# Substitutions in a minibinder against a bacterial nucleotidyltransferase

The target was a bacterial nucleotidyltransferase: MSERLTILLLDDIWEALEKVGRYTAGLSHDHFLHDEKTVDAVVRNLEIIGEASNRLPDELKANHNDVEWHKIVGLRNRIVHRYFGLDLEIIWTILEKDLPAFRSAIDRIRAGRRGP

The starting design was this 94-residue minibinder: SEFERNVRRIFKGNKKLIETFIRTHRLFVKLVKADKIKDSARKKYNEVFEKLMAKTDEYMAAKAAGASDAELQKIANQIIDLLQQILAILEAQQ

Structure prediction before any mutation:
């Protein structure tokens, strides 16, 4: 995989994370559960994050093993169910517990690959 | 939940399959909320979950094609086996 493609994937992940942050800023758990439009927008971006993370080179992921990559790559499987729909409690847990550390990790990985 | 409602709808008439599916999902949700699933176990979960969804696709296609109750139960038993594999992975994480 080319370094250019890797940077584009990291940028896609970063952009999706920024969108999720904006869409949920100041939103309570209860408000999220009842805001179908925001839920749909968040789900779309979580799928982008999972798919783009899956496509990242294995070597990159091995070099950043402080990141729980299988938790992130598995977002697509936890969110998109052809028959069973969404579990909003899982989605909220991802937003609350998983994404902050992952966002920090993506910032570090991107900074290390672009330089000053 | 929407997930549990859809499981009951899709597998209506198969009490064991419904109960196993819902029990497995509830344990997954519980462990995710508690942040108790190690990344290596998450990898194993993801792999079996893909097989589970593929087998569910097979069940739905067979049902749409008019498969007999016996044929559907055979596929349902394979779904139950995959759910039991997931339960074993998750129970080790408690």
């Amino acid at each position: 995989m080319s370094e250019r493609l890797t940077i584009l994937l990291l940028d896609d992940i970063w952009e999706a994370l920024e969108k999720v942050g904006r869409y949920t800023a100041g939103l309570s758990h209860d408000h999220f559960l009842h805001d179908e439009k925001t839920v749909d927008a968040v789900v779309r971006n979580l799928e982008i994050i999972g798919e783009a993370s899956n496509r990242l080179p294995d070597e990159l992921k091995a070099n950043h093993n402080d990141v729980e990559w299988h938790k992130i790559v598995g977002l697509r499987n936890r969110i998109v169910h052809r028959y069973f729909g969404l579990d909003l409690e899982i989605i909220w847990t991802i937003l609350e517990k998983d994404l902050p550390a992952f966002r920090s990790a993506i910032d570090r990985i991107r900074a290390g690959r672009r330089g000053p | 939940s929407e997930f549990e409602r859809n499981v009951r709808r899709i597998f209506k008439g198969n009490k064991k399959l419904i109960e196993t599916f819902i029990r497995t999902h509830r344990l997954f949700v519980k462990l995710v909320k508690a942040d108790k699933i190690k990344d290596s176990a998450r990898k194993k979960y993801n792999e079996v979950f893909e097989k589970l969804m593929a087998k569910t696709d097979e069940y739905m296609a067979a049902k749409a094609a008019g498969a007999s109750d016996a044929e559907l139960q055979k596929i349902a038993n394979q779904i139950i086996d995959l759910l039991q594999q997931i339960l074993a992975i998750l129970e080790a994480q408690q």

Every structure and binding outcome you will meet here was computed, and none was measured.

1. Let's begin with D39N, in the binder's third helix. Asp39 lay against the target's Glu68, despite their shared charge, and hydrogen-bonded to His70 and to the backbone of His70 and Lys71. The variant was predicted to bind worse than the starting design, our baseline. Asn39 still touched His70, but the hydrogen bonds were gone, as was the packing of binder His25 against target Asp87. The carboxylate probably earned more as a hydrogen-bond acceptor than it cost in repulsion.

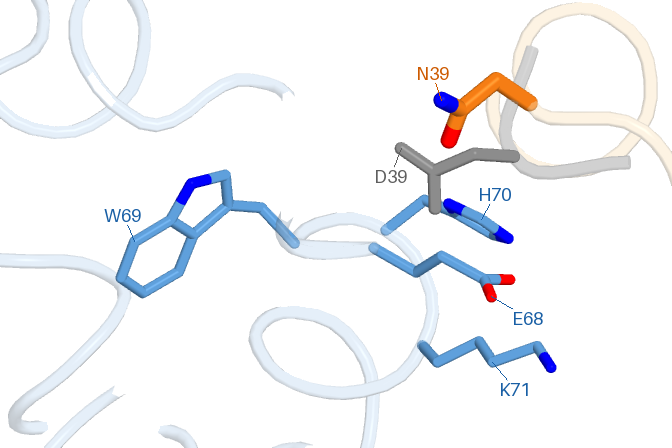
D39N beside target Glu68, Trp69, His70 and Lys71, with the old side chain in gray, the new one in orange and target residues in blue. Only one of the repeated predictions is pictured each time, with dashes for its possible hydrogen bonds; the text follows the consensus of the predictions, so the two can differ.

2. E58K reversed a charge further along that helix, where Glu58 had no consistent contact with the target. Predicted binding was essentially unchanged, and the baseline stood. Lys58 found no lasting partner either, so the charge presumably lay too far from the target to matter.

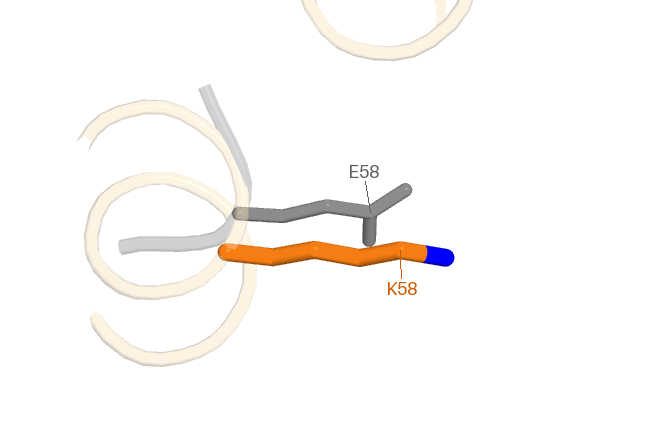
E58K, with no target residue near enough to be drawn.

3. V7R took us to the first helix, where Val7 rested against the target's Phe84. This substitution was computed to be strongly unfavorable. The binder could no longer be placed reliably on the target, leaving no new contacts to trust. A long, charged side chain was probably a poor fit where a small hydrophobic one had met an aromatic ring.

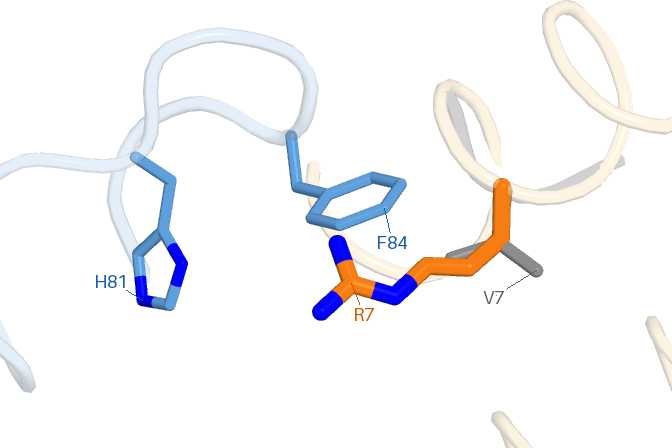
V7R laid onto the baseline's pose, with target His81 and Phe84.

4. K43R exchanged one positive residue for another in the third helix, where Lys43 leaned on the target's His70. The variant was predicted to bind worse. Arg43 only grazed His70, and elsewhere binder Asp35 was no longer close to target Asp98. The broad guanidinium group may have settled against the histidine less easily than the slender lysine did.

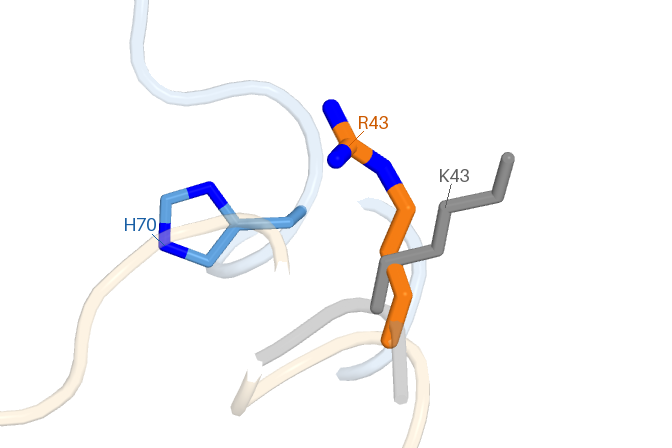
K43R beside target His70.

5. One helical turn along, N46S shortened Asn46, which hydrogen-bonded to the backbone of the target's His70. The change was computed to be unfavorable. No dependable arrangement of the complex emerged, so we can only infer that serine was too short to reach the backbone as the amide had.

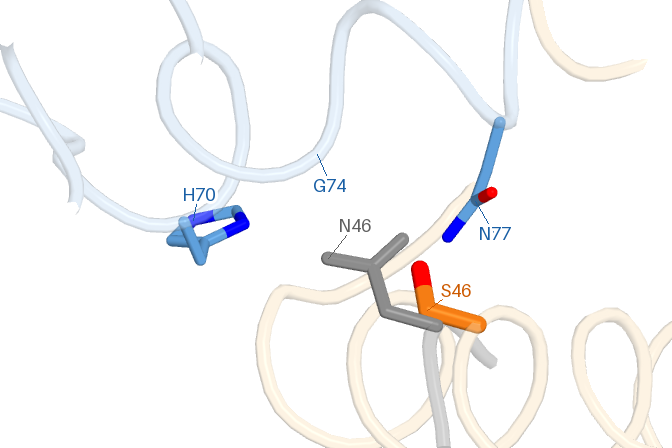
N46S with target His70, Gly74 and Asn77.

6. Back in the first helix came N6M. Asn6 lay against the target's Phe84 and hydrogen-bonded to its backbone. This variant was predicted to bind far worse, so the starting design remained the baseline. The binder's placement became too uncertain for contacts to explain the result. One possibility is that a long, nonpolar side chain was ill suited to a spot beside the polar backbone of the target's loop.

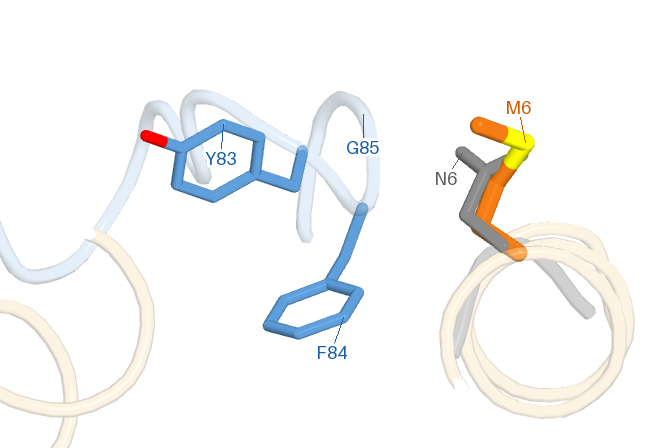
N6M with target Tyr83, Phe84 and Gly85.

7. D57E lengthened an acidic side chain in the third helix. Asp57 formed a salt bridge with the target's Arg82, and both touched and hydrogen-bonded to Tyr83. The substitution was computed to be neutral and was not kept. Glu57 held the salt bridge and still touched Tyr83, although the hydrogen bond disappeared and binder Thr56 lost contact with that ring. The charge pairing may have mattered more than the exact geometry.

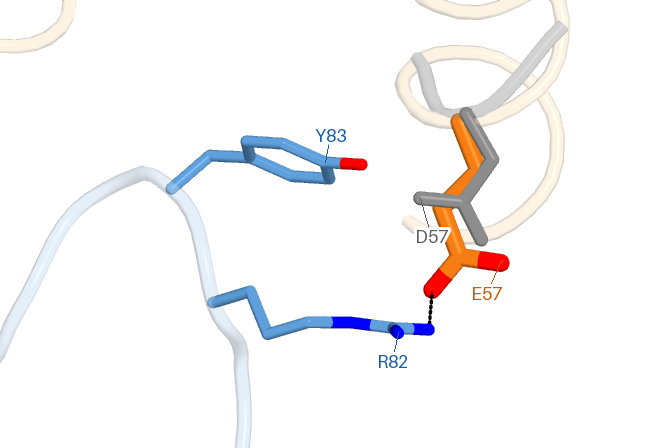
D57E beside target Arg82 and Tyr83.

8. D35Q fell in the loop between the binder's second and third helices. Asp35 made a salt bridge with the target's Lys71, while also sitting near its Glu68 and Asp98. The variant was predicted to bind far better, and it became the baseline. Gln35 hydrogen-bonded to Lys71 and rested against target Lys97. Elsewhere, binder Asp39 gained a hydrogen bond to the backbone of target Trp69, binder Arg42 was no longer close to the like-charged target Arg78, and binder Lys33 drew back from target Glu89. The likely lesson is that a salt bridge has to be judged with its neighbors: a neutral amide could still engage the lysine without being repelled by the surrounding acids.

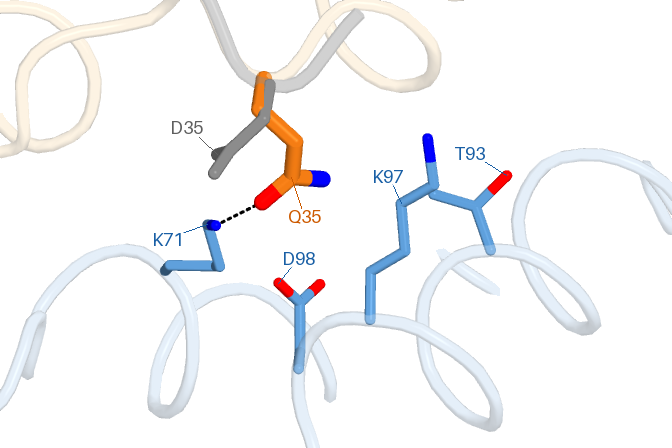
D35Q with target Lys71, Thr93, Lys97 and Asp98.

9. With Gln35 in place, R42Y changed a third-helix arginine that lay against the target's His70 and Lys71. This was computed to be favorable, and the baseline now carried D35Q/R42Y. Tyr42 kept those contacts and also reached target Arg78, while a salt bridge between binder Glu50 and target Arg76 was lost. You might credit the added packing, but the substitution also took a positive charge away from the neighborhood of Lys71 and Arg78. That relief could have been enough to account for the gain.

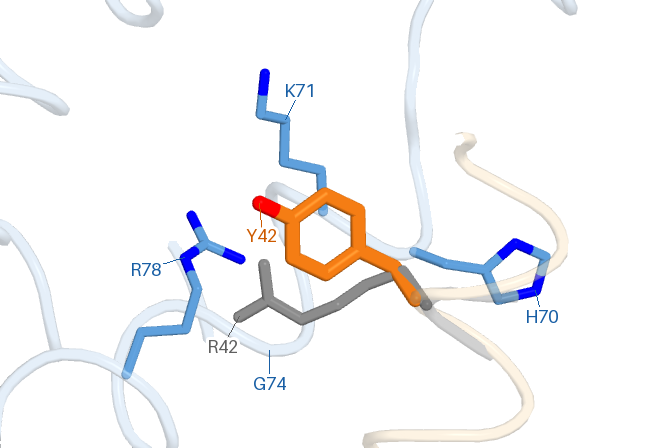
R42Y with target His70, Lys71, Gly74 and Arg78.

10. I10L moved the branch point of a hydrophobic side chain in the first helix, where Ile10 nestled against the target's Tyr83 and Phe84. The variant was predicted to bind about as well as the baseline, which kept its isoleucine. Leu10 met the same rings, suggesting that either shape supplied the nonpolar surface they needed.

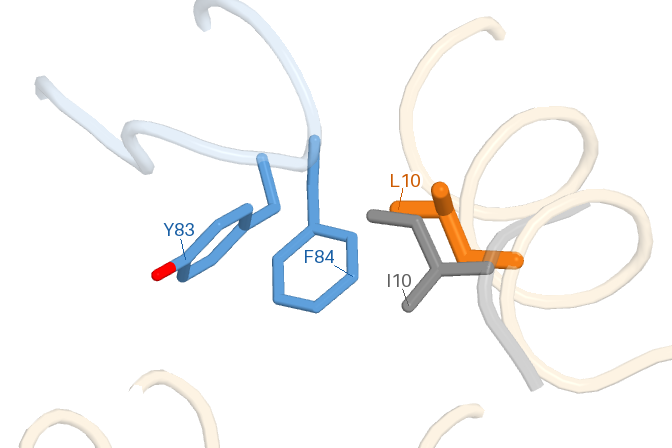
I10L beside target Tyr83 and Phe84.

11. Y42S removed the ring of Tyr42, which spanned the target's His70, Lys71 and Arg78. The computed effect was neutral, and tyrosine stayed. Ser42 touched His70 and hydrogen-bonded to Arg78, while hydrogen bonds from binder Gln35 to Lys71 and from binder Asp39 to His70 dropped out. Since so small a residue did about as well, the earlier gain probably owed more to losing arginine than to acquiring a ring.

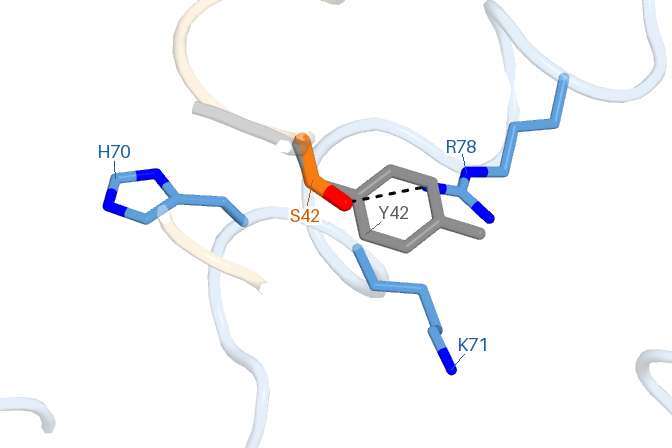
Y42S with target His70, Lys71 and Arg78.

12. Y42W went the other way in size, enlarging the ring that lay across the target's His70, Lys71 and Arg78. Predicted binding stayed level, and the baseline was retained. Trp42 covered the same residues, and binder Asn46 picked up a hydrogen bond to target Asn77. Serine, tyrosine and tryptophan had now fared alike, which fitted a position more sensitive to charge than to bulk.

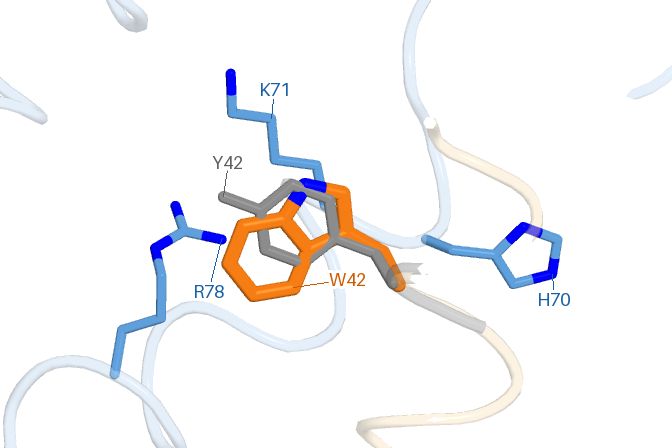
Y42W with target His70, Lys71 and Arg78.

13. Near the binder's amino terminus, E2W replaced a glutamate that only brushed the target's Phe84, Gly85 and Leu86. The substitution was computed to make little difference and was left out. Trp2 made just glancing contact with Phe84 and Leu86. This position apparently lay too far out on the rim for even a large ring to bury much surface.

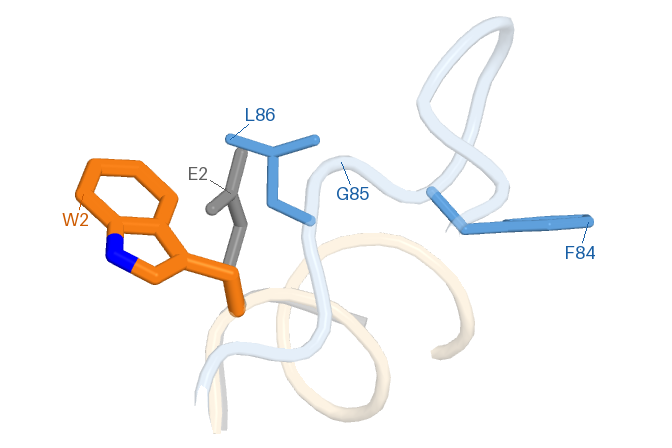
E2W with target Phe84, Gly85 and Leu86.

14. N6E brought us back to Asn6, with its packing against the target's Phe84 and its hydrogen bond to that residue's backbone. The variant was predicted to bind about the same, so asparagine remained. Glu6 kept the packing without the hydrogen bond, which therefore seemed dispensable on this baseline. The contrast with methionine suggested a preference for a polar residue. Bear in mind, though, that methionine was tried before D35Q/R42Y, on a design that may have been less forgiving.

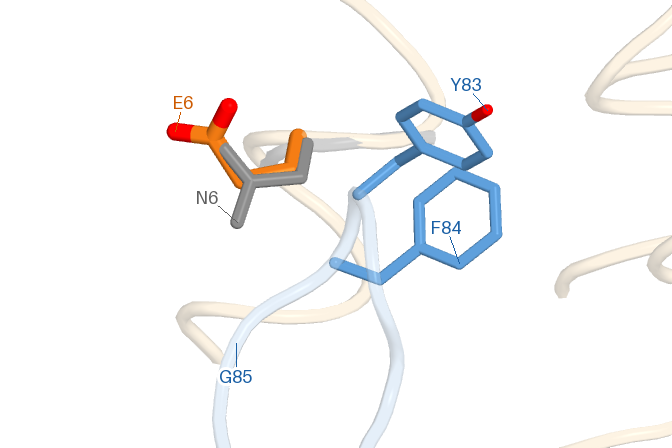
N6E with target Tyr83, Phe84 and Gly85.

15. E50G removed a side chain from the third helix altogether. In this baseline, Glu50 only skimmed the target's Asn77. The change was computed to be neither favorable nor unfavorable, and it was not carried forward. Gly50 had no persistent contact with the target. The glutamate was presumably contributing little, and glycine's tendency to loosen a helix brought no evident penalty.

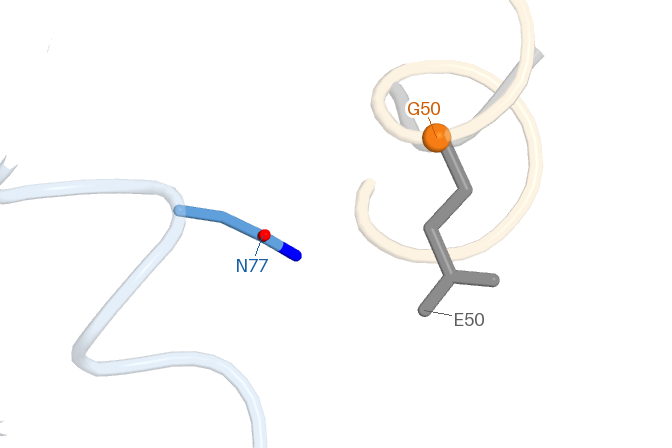
E50G beside target Asn77.

16. In the second helix, K33F replaced a lysine that by now had only a light touch on the target's Glu89 and Thr93. Predicted binding was much the same, and the baseline held. Phe33 settled more fully against both residues. Those partners were polar, so covering them with a nonpolar ring may have offered little reward.

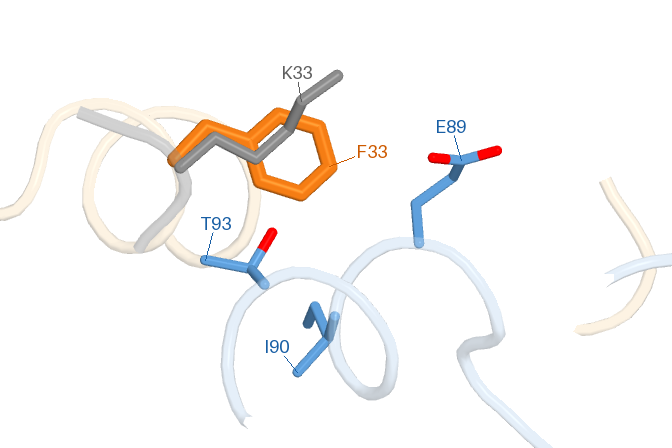
K33F with target Glu89, Ile90 and Thr93.

17. F49Y added a hydroxyl to Phe49, a third-helix residue that sat against the target's Asn77 and His81. The variant was predicted to bind about as well as the baseline and was not adopted. Tyr49 preserved the packing and hydrogen-bonded to His81. The new bond may have done no more than repay the cost of taking the hydroxyl away from water.

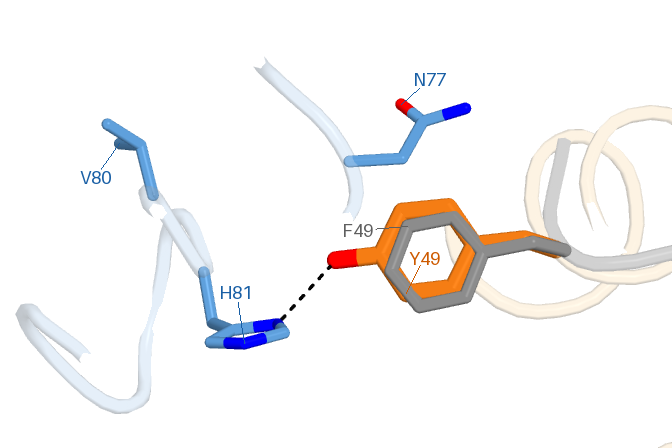
F49Y with target Asn77, Val80 and His81.

The best design of the series was therefore D35Q/R42Y. It was predicted to bind far better than the starting design, and its interface was modelled with confidence.

Here is its sequence: SEFERNVRRIFKGNKKLIETFIRTHRLFVKLVKAQKIKDSAYKKYNEVFEKLMAKTDEYMAAKAAGASDAELQKIANQIIDLLQQILAILEAQQ

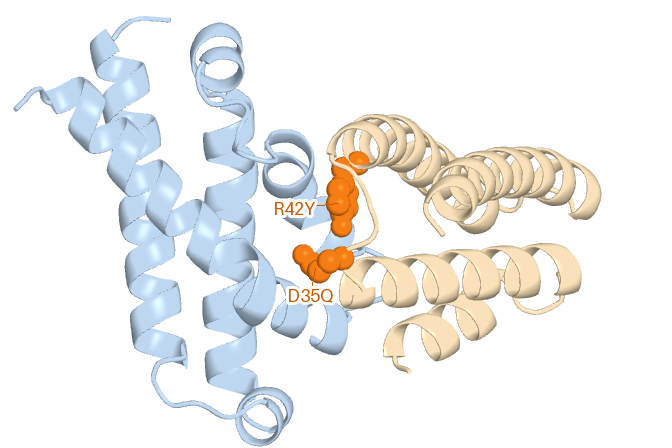
The whole final complex, with the target in pale blue, the binder in pale orange and the side chains changed by D35Q/R42Y as orange spheres.

So what did this target want from a binder? Around its Tyr83 and Phe84, the predictions favored a hydrophobic surface. The binder's Phe3, Val7, Ile10, Phe11 and Phe21 gathered around Phe84, while its Ile10, Thr56 and Met60 met Tyr83. An acid of either length at binder position 57 paired with target Arg82. The binder's Phe28, Val29 and Val32 extended the contact over target Arg78, Ile90 and Thr93, and binder His25 hydrogen-bonded to target Asp87, although these second-helix positions were never varied. At binder position 49, phenylalanine and tyrosine served equally against target Asn77 and His81.

Around the target's His70 and Lys71, the predictions favored backbone hydrogen bonds and careful placement of charge. On the binder, that meant keeping Asp39, Lys43 and Asn46, with a neutral amide at position 35 and an uncharged residue, small or large, at position 42. They disfavored aspartate at 35 beside the target's acids, arginine at 7, 42 or 43, methionine at 6, asparagine at 39 and serine at 46. Aromatic bulk at positions 2 and 33 brought no predicted benefit. The computed gains came where a binder charge was removed from a patch of the target that carried the same charge, provided the hydrogen bonds to the target's backbone survived.